Engineer: How does a binder grip a site where exposed hydrophobic side chains sit among acidic residues and polar loops? The target is an archaeal DUF3860 domain-containing protein, and the binder is a nanobody, numbered sequentially along its chain.

Target: MRGTNSRWEYRRIVALIRGRVDKSSCNTRDIITYMRKEFGHETKPYELEKALVRCERIHRVGSVDLDGEEVTVWISEWDPEFKDNVLLG

Starting binder: EVQLVESGGGLVKPGGSLRLSCAASGFTVSTLSMAWFRQAPGKEREFVSAIYRDGAKNYADSVKGRFTISRDNAKNSLYLQMNSLRAEDTAVYYCAATEINVPFLRKPSRFDYWGQGTLVTVSS

Predicted starting complex, target first:
């Protein structure tokens, strides 16, 4: 686990991740790529997914097979597709 | 002009296999999200499988493990390999495409382009 100041940077990282999902639904690999390209931040998939599960307004909507791996798809309650994809299954 | 033409449907016994093809023109298959839907008599069109622009694949629970979606850029075609077919797989199968680039489109209303369909009958 990270040392000093990790909690401040964690909250900032969570806010950036939530903001990305707010823009449009995306899978976990999309978010990893986004954080690397935009902020130079490397995030492990399972730690990222743990953070997303705890995020306000962010929900799992399903998964996709990407390169033989099952990758979770995330959606924000602010997404126009939210009601049709989460409430109906 | 985008056009989609399905082929490969037919009559097959339970447990059998079929491979459906969808020839695309007017776009390159890797540039749009593409999907297979099916419609049995008296039922609404239902999602079968999709392949999104980044290559991610999605399957309805009822077909997962039995059906495989793929595309071939050289032939500009989408495929559905259907194994272990069951009577409940009997339907008209449709190829569809959309310019919408999100990784979880499963509703027919989100797809702009449709083929004419190909009939698959699974019967003893």
């Amino acid at each position: 686990m990270r040392g000093t100041n990790s909690r401040w940077e964690y909250r900032r990282i969570v806010a950036l991740i939530r903001g990305r999902v707010d823009k449009s639904s995306c899978n976990t690999r999309d978010i990893i790529t986004y954080m690397r390209k935009e902020f130079g931040h490397e995030t492990k998939p399972y730690e990222l997914e743990k953070a997303l599960v705890r995020c306000e307004r962010i929900h799992r909507v399903g998964s996709v097979d990407l390169d033989g791996e099952e990758v979770t798809v995330w959606i924000s309650e602010w997404d126009p597709e939210f009601k049709d994809n989460v409430l109906l299954g | 002009e985008v056009q989609l033409v399905e082929s490969g449907g037919g009559l097959v016994k339970p447990g059998g296999s079929l491979r459906l093809s969808c020839a695309a023109s007017g776009f390159t298959v890797s540039t749009l999200s593409m999907a297979w839907f099916r419609q049995a008599p008296g039922k609404e069109r239902e999602f079968v499988s999709a392949i999104y622009r980044d290559g991610a694949k999605n399957y309805a629970d009822s077909v997962k493990g039995r059906f495989t979606i793929s595309r071939d850029n050289a032939k500009n075609s989408l495929y559905l390999q259907m194994n272990s077919l069951r009577a409940e797989d009997t339907a008209v199968y449709y190829c569809a495409a959309t310019e919408i680039n999100v990784p979880f489109l499963r509703k027919p209303s989100r797809f702009d382009y449709w083929g004419q369909g190909t009939l698959v009958t699974v019967s003893s």

Analyst: It must cover nonpolar surface without leaving buried polar groups unpaired. Initially, CDR2 lies against a target strand, while CDR3 reaches that strand and nearby loops. All structures and binding changes here are computed, and none is confirmed by measurement.

Engineer: In CDR2, Lys57 makes a backbone hydrogen bond with target Asp65; in CDR3, Phe104 rests on target Val61, Gly62 and Asn85. Judge K57R with F104L: does binding drop?

Analyst: No, predicted binding holds steady, so the start remains the running best. Arg57 adds a salt bridge to target Asp65, Leu104 trades target Gly62 for Val73, and binder Tyr52 leaves target Val64. Gains and losses may cancel.

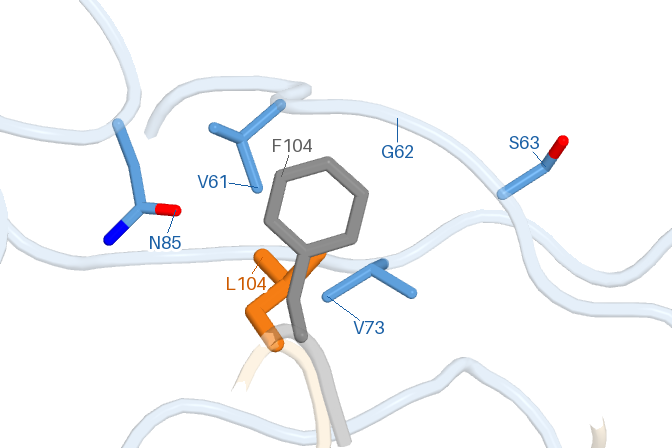
F104L near Val61, Gly62 and Val73, with the old side chain gray, the new one orange and target residues blue. In every panel, a dashed line is a polar contact in that particular model; the text goes by what most predictions agree on, which may be fewer bonds.

Engineer: Binder Asp54 sits near a like charge, target Asp30. Which way, if any, would D54Q with F104S move binding?

Analyst: Downward, in the prediction, with no reliable pose. Losing the ring may outweigh any relief of repulsion.

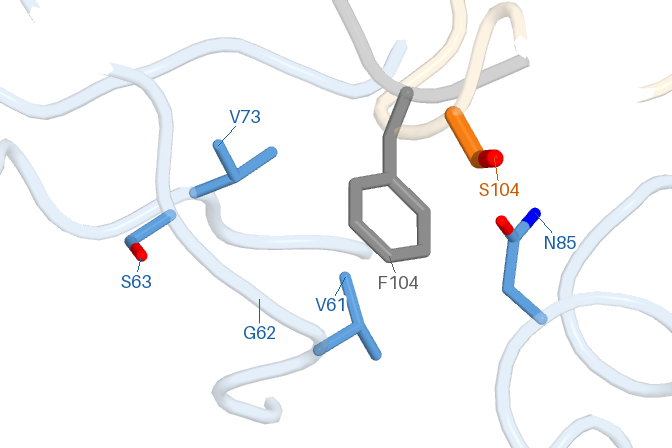
F104S near target Val61, Gly62 and Asn85.

Engineer: Asn58 in CDR2 touches target Val64, and Pro103 in CDR3 touches target Ser25 and Cys26. Should I worry about N58D with P103M?

Analyst: No, modelled binding is about the same. Those contacts persist, and the Met103 backbone hydrogen-bonds to target Ser25, without evident net benefit.

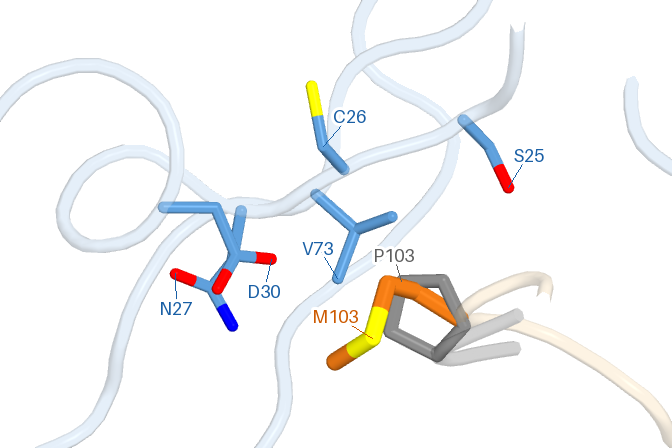
P103M near target Ser25 and Cys26.

Engineer: Say F104R alone replaces the ring lying on target Val61. Gain, loss or no real change?

Analyst: A predicted loss. The pose is uncertain, but a charged group probably suits this largely nonpolar patch poorly.

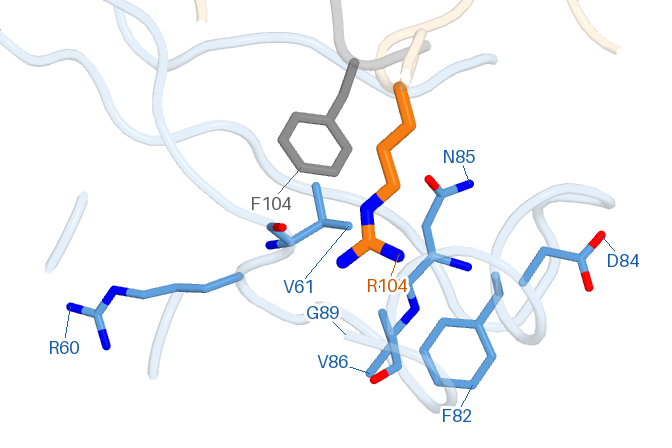
F104R laid onto the earlier pose, near target Val61, Asp84 and Asn85.

Engineer: Arg110 in CDR3 forms a salt bridge with target Glu81. Does R110H, with N58L beside target Val64, make association less stable?

Analyst: Yes, computed stability falls, and no dependable pose emerges. Histidine, shorter and mostly neutral, probably sacrifices the bridge, though either mutation could be responsible.

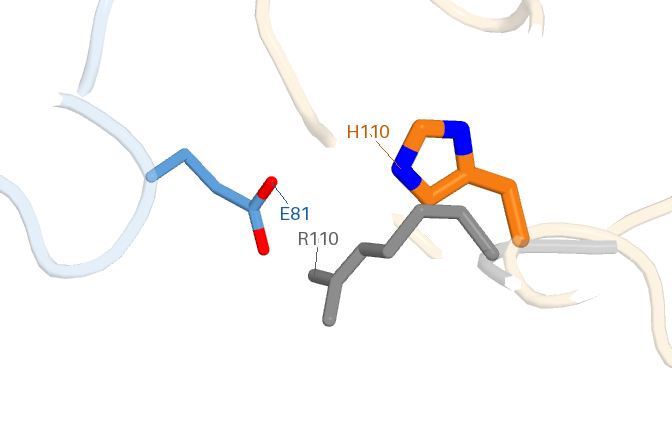
R110H beside target Glu81.

Engineer: Does N58L with F104L, changing the contacts with target Val64 and Val61, reduce affinity?

Analyst: Yes, predicted affinity falls, with the geometry unresolved. F104L is tolerated alongside K57R, which casts suspicion on Leu58 without isolating it.

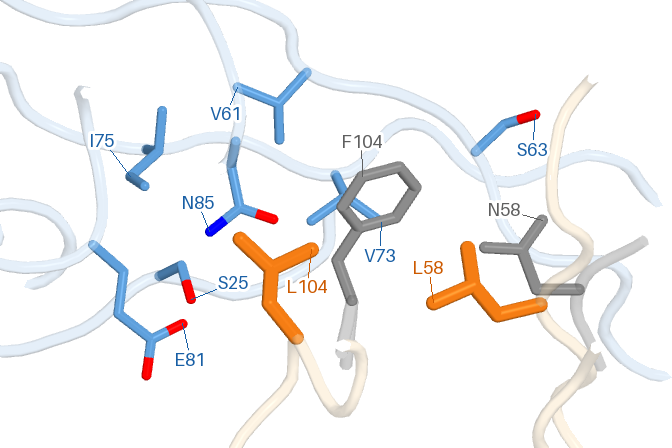
F104L and N58L with target Val61, Ser63 and Val73.

Engineer: Judge N58S with R110H, at the contacts with target Val64 and Glu81: does binding drop?

Analyst: Yes, it is expected to drop. With no trustworthy pose, a lost salt bridge is again only a plausible cause.

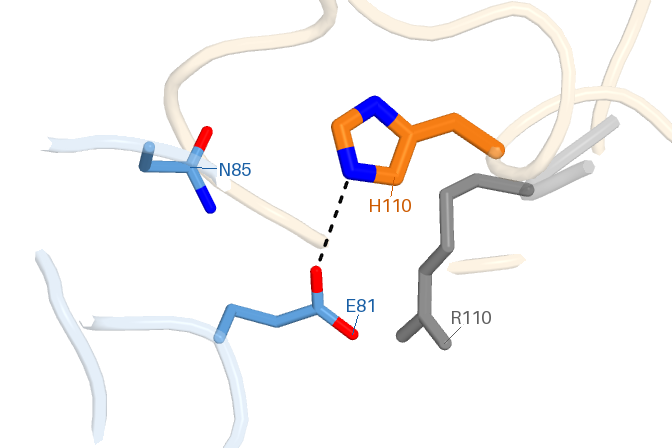
R110H near target Glu81 and Asn85.

Engineer: Lys107 in CDR3 only grazes target Asp84. Where would K107R move binding, paired with P103M beside target Ser25 and Cys26?

Analyst: Predicted binding stays put. Arg107 lies against target Asp84 and hydrogen-bonds to the target's Leu88 backbone, while Met103 again bonds to target Ser25. These added contacts don't explain the unchanged result.

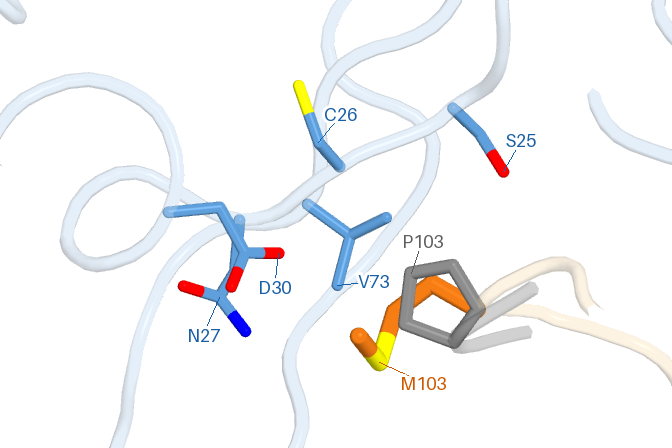
P103M near target Ser25, Cys26 and Val73.

Engineer: I'm worried that N58F alone, replacing the amide against target Val64, might wreck binding. Should I be?

Analyst: Yes, binding is predicted to worsen. Placement is uncertain, but a bulky ring may crowd the target strand, even with valine as a neighbor.

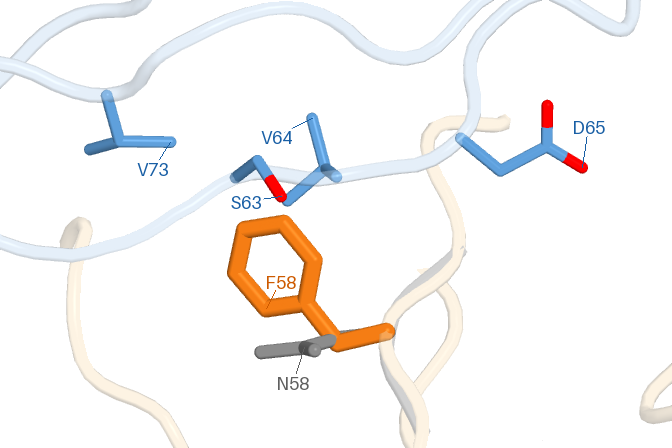
N58F laid onto the earlier pose, near target Ser63, Val64 and Asp65.

Engineer: Say R110L alone replaces the partner of target Glu81. Gain, loss or neither?

Analyst: A computed loss, without a settled pose. Leucine cannot form a salt bridge, so this and the histidine variants suggest that the charge matters.

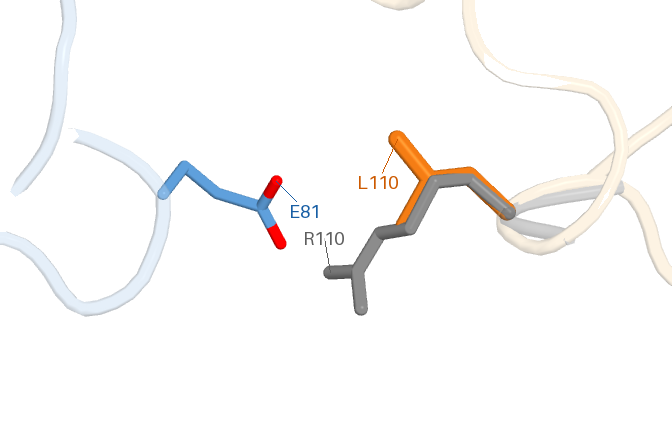
R110L laid onto the earlier pose, beside target Glu81.

Engineer: Does F104N with R110H, altering the contacts with target Val61 and Glu81, destabilize association?

Analyst: Yes, modelled association weakens. The arrangement is unclear, but both nonpolar packing and charge pairing probably suffer.

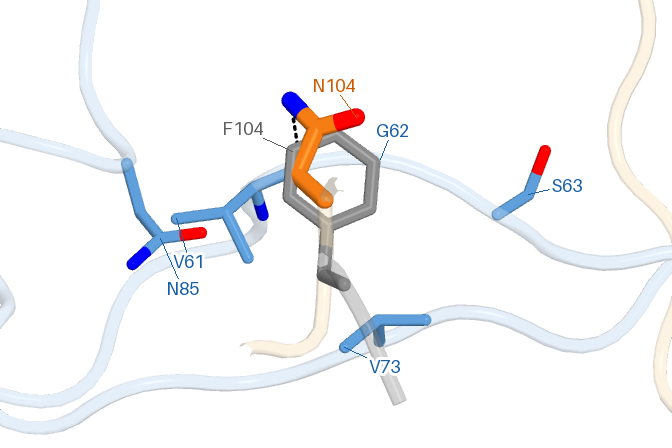
F104N near target Val61, Gly62 and Asn85.

Engineer: Gly55 in CDR2 just brushes target Asp65 and Leu66. Does G55I reduce affinity?

Analyst: Yes, predicted affinity declines, with no convincing pose. The turn may need glycine's small size or backbone freedom.

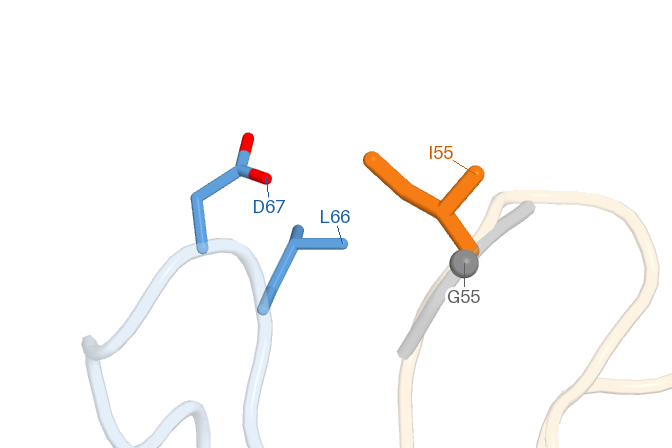
G55I near target Leu66 and Asp67.

Engineer: Binder Ala56 nestles against target Val64 and Leu66. Judge A56D: does binding drop?

Analyst: Yes, computed binding drops. The pose is doubtful, but burying a carboxylate against nonpolar residues on an acidic strand is probably costly.

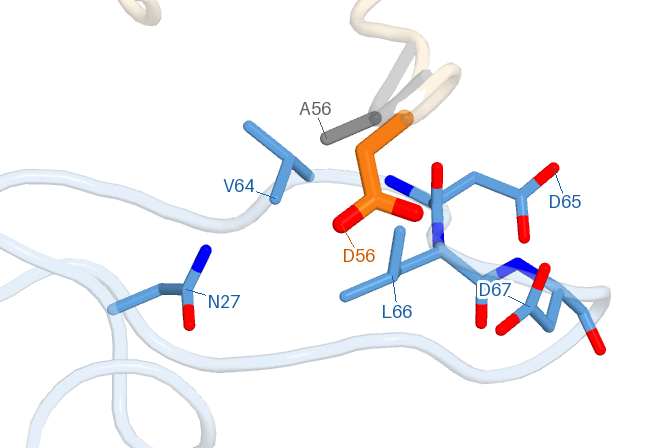
A56D laid onto the earlier pose, near target Val64, Asp65 and Leu66.

Engineer: Val102 in CDR3 hardly reaches target Ser25. In what direction would V102R move binding?

Analyst: Neither way, by prediction, so the start is still the running best. Arg102 hydrogen-bonds to target Ser25 and pairs with target Asp79, while binder Pro103 loses target Cys26. The cost of shedding water may offset the new bonds.

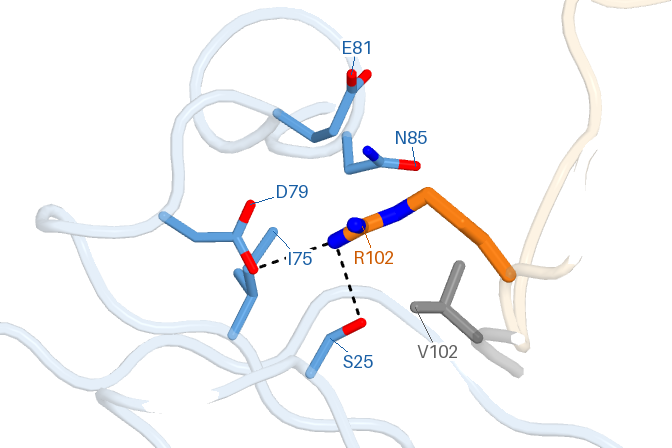
V102R near target Ser25, Asp79 and Glu81.

Engineer: Should I worry about K57R with F104W, at the backbone bond to target Asp65 and the ring on target Val61, Gly62 and Asn85?

Analyst: No, predicted binding improves greatly, and this becomes the running best. Trp104 spans target Val61, Gly62, Val64, Val73 and Glu81, and Arg57 bridges to target Asp65. Binder Asn58, Arg106 and Lys107 gain hydrogen bonds to target Ser63, Glu81 and Pro80, respectively. K57R with F104L brings no gain, so the broad indole probably matters, although Arg57 may contribute.

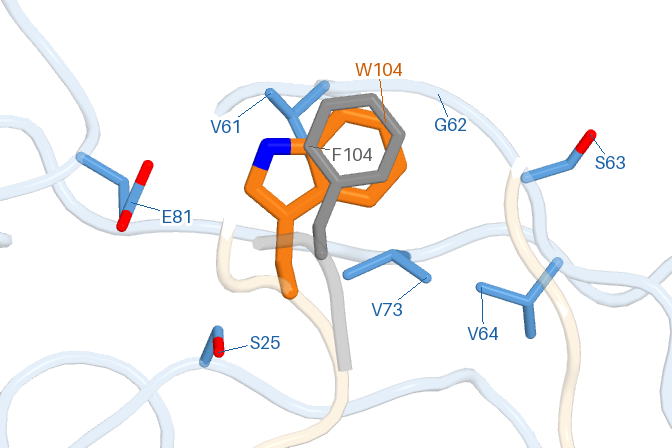
F104W near target Val61, Val64, Val73 and Glu81.

Engineer: Say we add N58D and W104L, changing the hydrogen bond to target Ser63 and the ring across the target valines. Gain, loss or no real change?

Analyst: No real change is predicted, and the running best stands. Asp58 loses that bond, Leu104 touches target Gly62, Val73 and Leu87, and hydrogen bonds to target Pro80 and Glu81 disappear. The contacts don't explain this tolerance, which cautions against calling tryptophan essential.

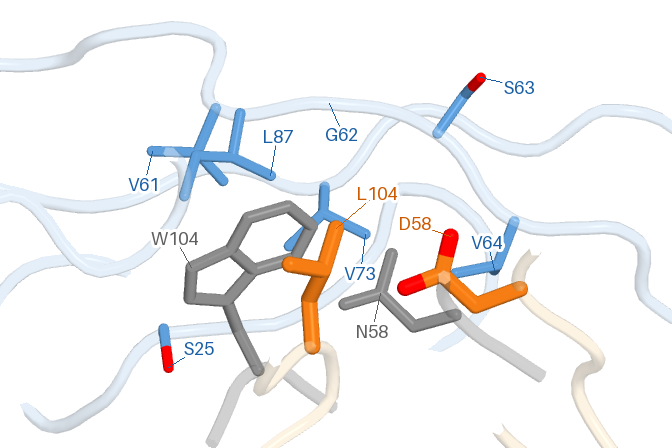
W104L and N58D with target Gly62, Val64, Val73 and Leu87.

Engineer: Binder Pro103 still rests on target Ser25 and Cys26. Does P103A make association less stable?

Analyst: No, modelled association becomes far more stable, giving a new running best. Ala103 keeps both contacts, and its backbone hydrogen-bonds to target Ser25, as does that of binder Trp104. Binder Val102 now meets target Ser24. Replacing proline frees a backbone NH, but methionine does so too without benefit in the earlier variants, so alanine's small size or its Trp104 neighbor probably matters as well.

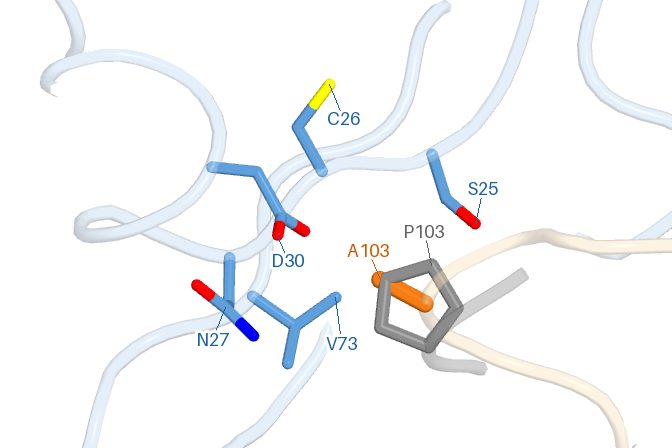
P103A near target Ser25, Cys26 and Asn27.

Engineer: Binder Trp104 now covers target Val61, Gly62, Ser63, Val73 and Glu81, and hydrogen-bonds to target Ser25 and Asn85. Does W104I reduce affinity?

Analyst: Yes, predicted affinity falls sharply. Ile104 keeps only target Val61 and Val73, and neighboring binder residues lose contacts with target Ser24, Pro80 and Glu81. Given leucine's earlier tolerance, size alone seems an insufficient explanation; branching near the backbone may suit the Ala103 loop poorly.

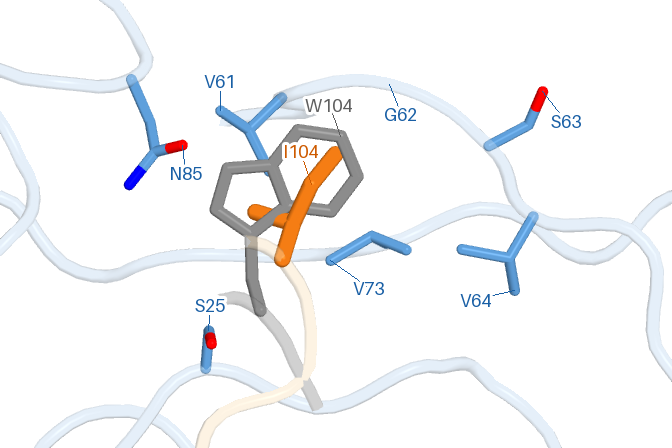
W104I near target Ser25, Val61, Val73 and Asn85.

Engineer: Which design comes out best overall?

Analyst: The one carrying K57R, P103A and F104W, predicted to bind far better than the start, with a confidently modelled interface.

Final binder: EVQLVESGGGLVKPGGSLRLSCAASGFTVSTLSMAWFRQAPGKEREFVSAIYRDGARNYADSVKGRFTISRDNAKNSLYLQMNSLRAEDTAVYYCAATEINVAWLRKPSRFDYWGQGTLVTVSS

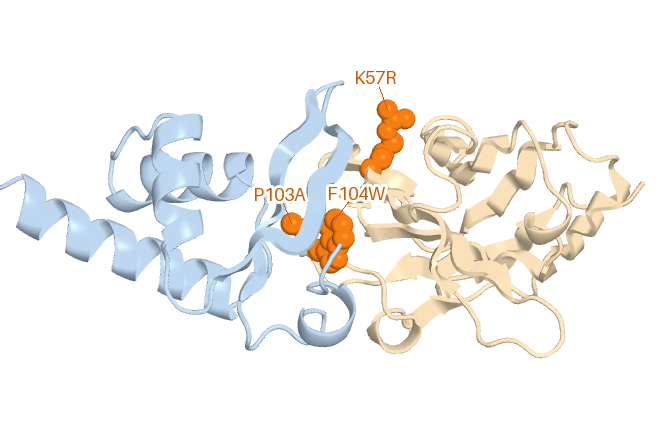
The final complex, target pale blue and binder pale orange, with the side chains changed by K57R, P103A and F104W as orange spheres.

Engineer: What does this target want from a binder?

Analyst: In CDR3, the predictions favor tryptophan at 104 over the patch around target Val61 and Val73, beside a small residue at 103 whose backbone can bond to target Ser25. Positive side chains, Lys107 and Arg110, pair with target Asp84 and Glu81. In CDR2, they favor glycine at 55, alanine at 56, and asparagine or aspartate at 58. Arg57 pairs with target Asp65, though its separate value is unknown.

They argue against arginine, small polar residues or isoleucine at 104, bulk at 55, an acid at 56, large hydrophobic residues at 58, and losing the charge at 110. Extra contacts, such as those from arginine at 102 or 107, do not guarantee better predicted binding.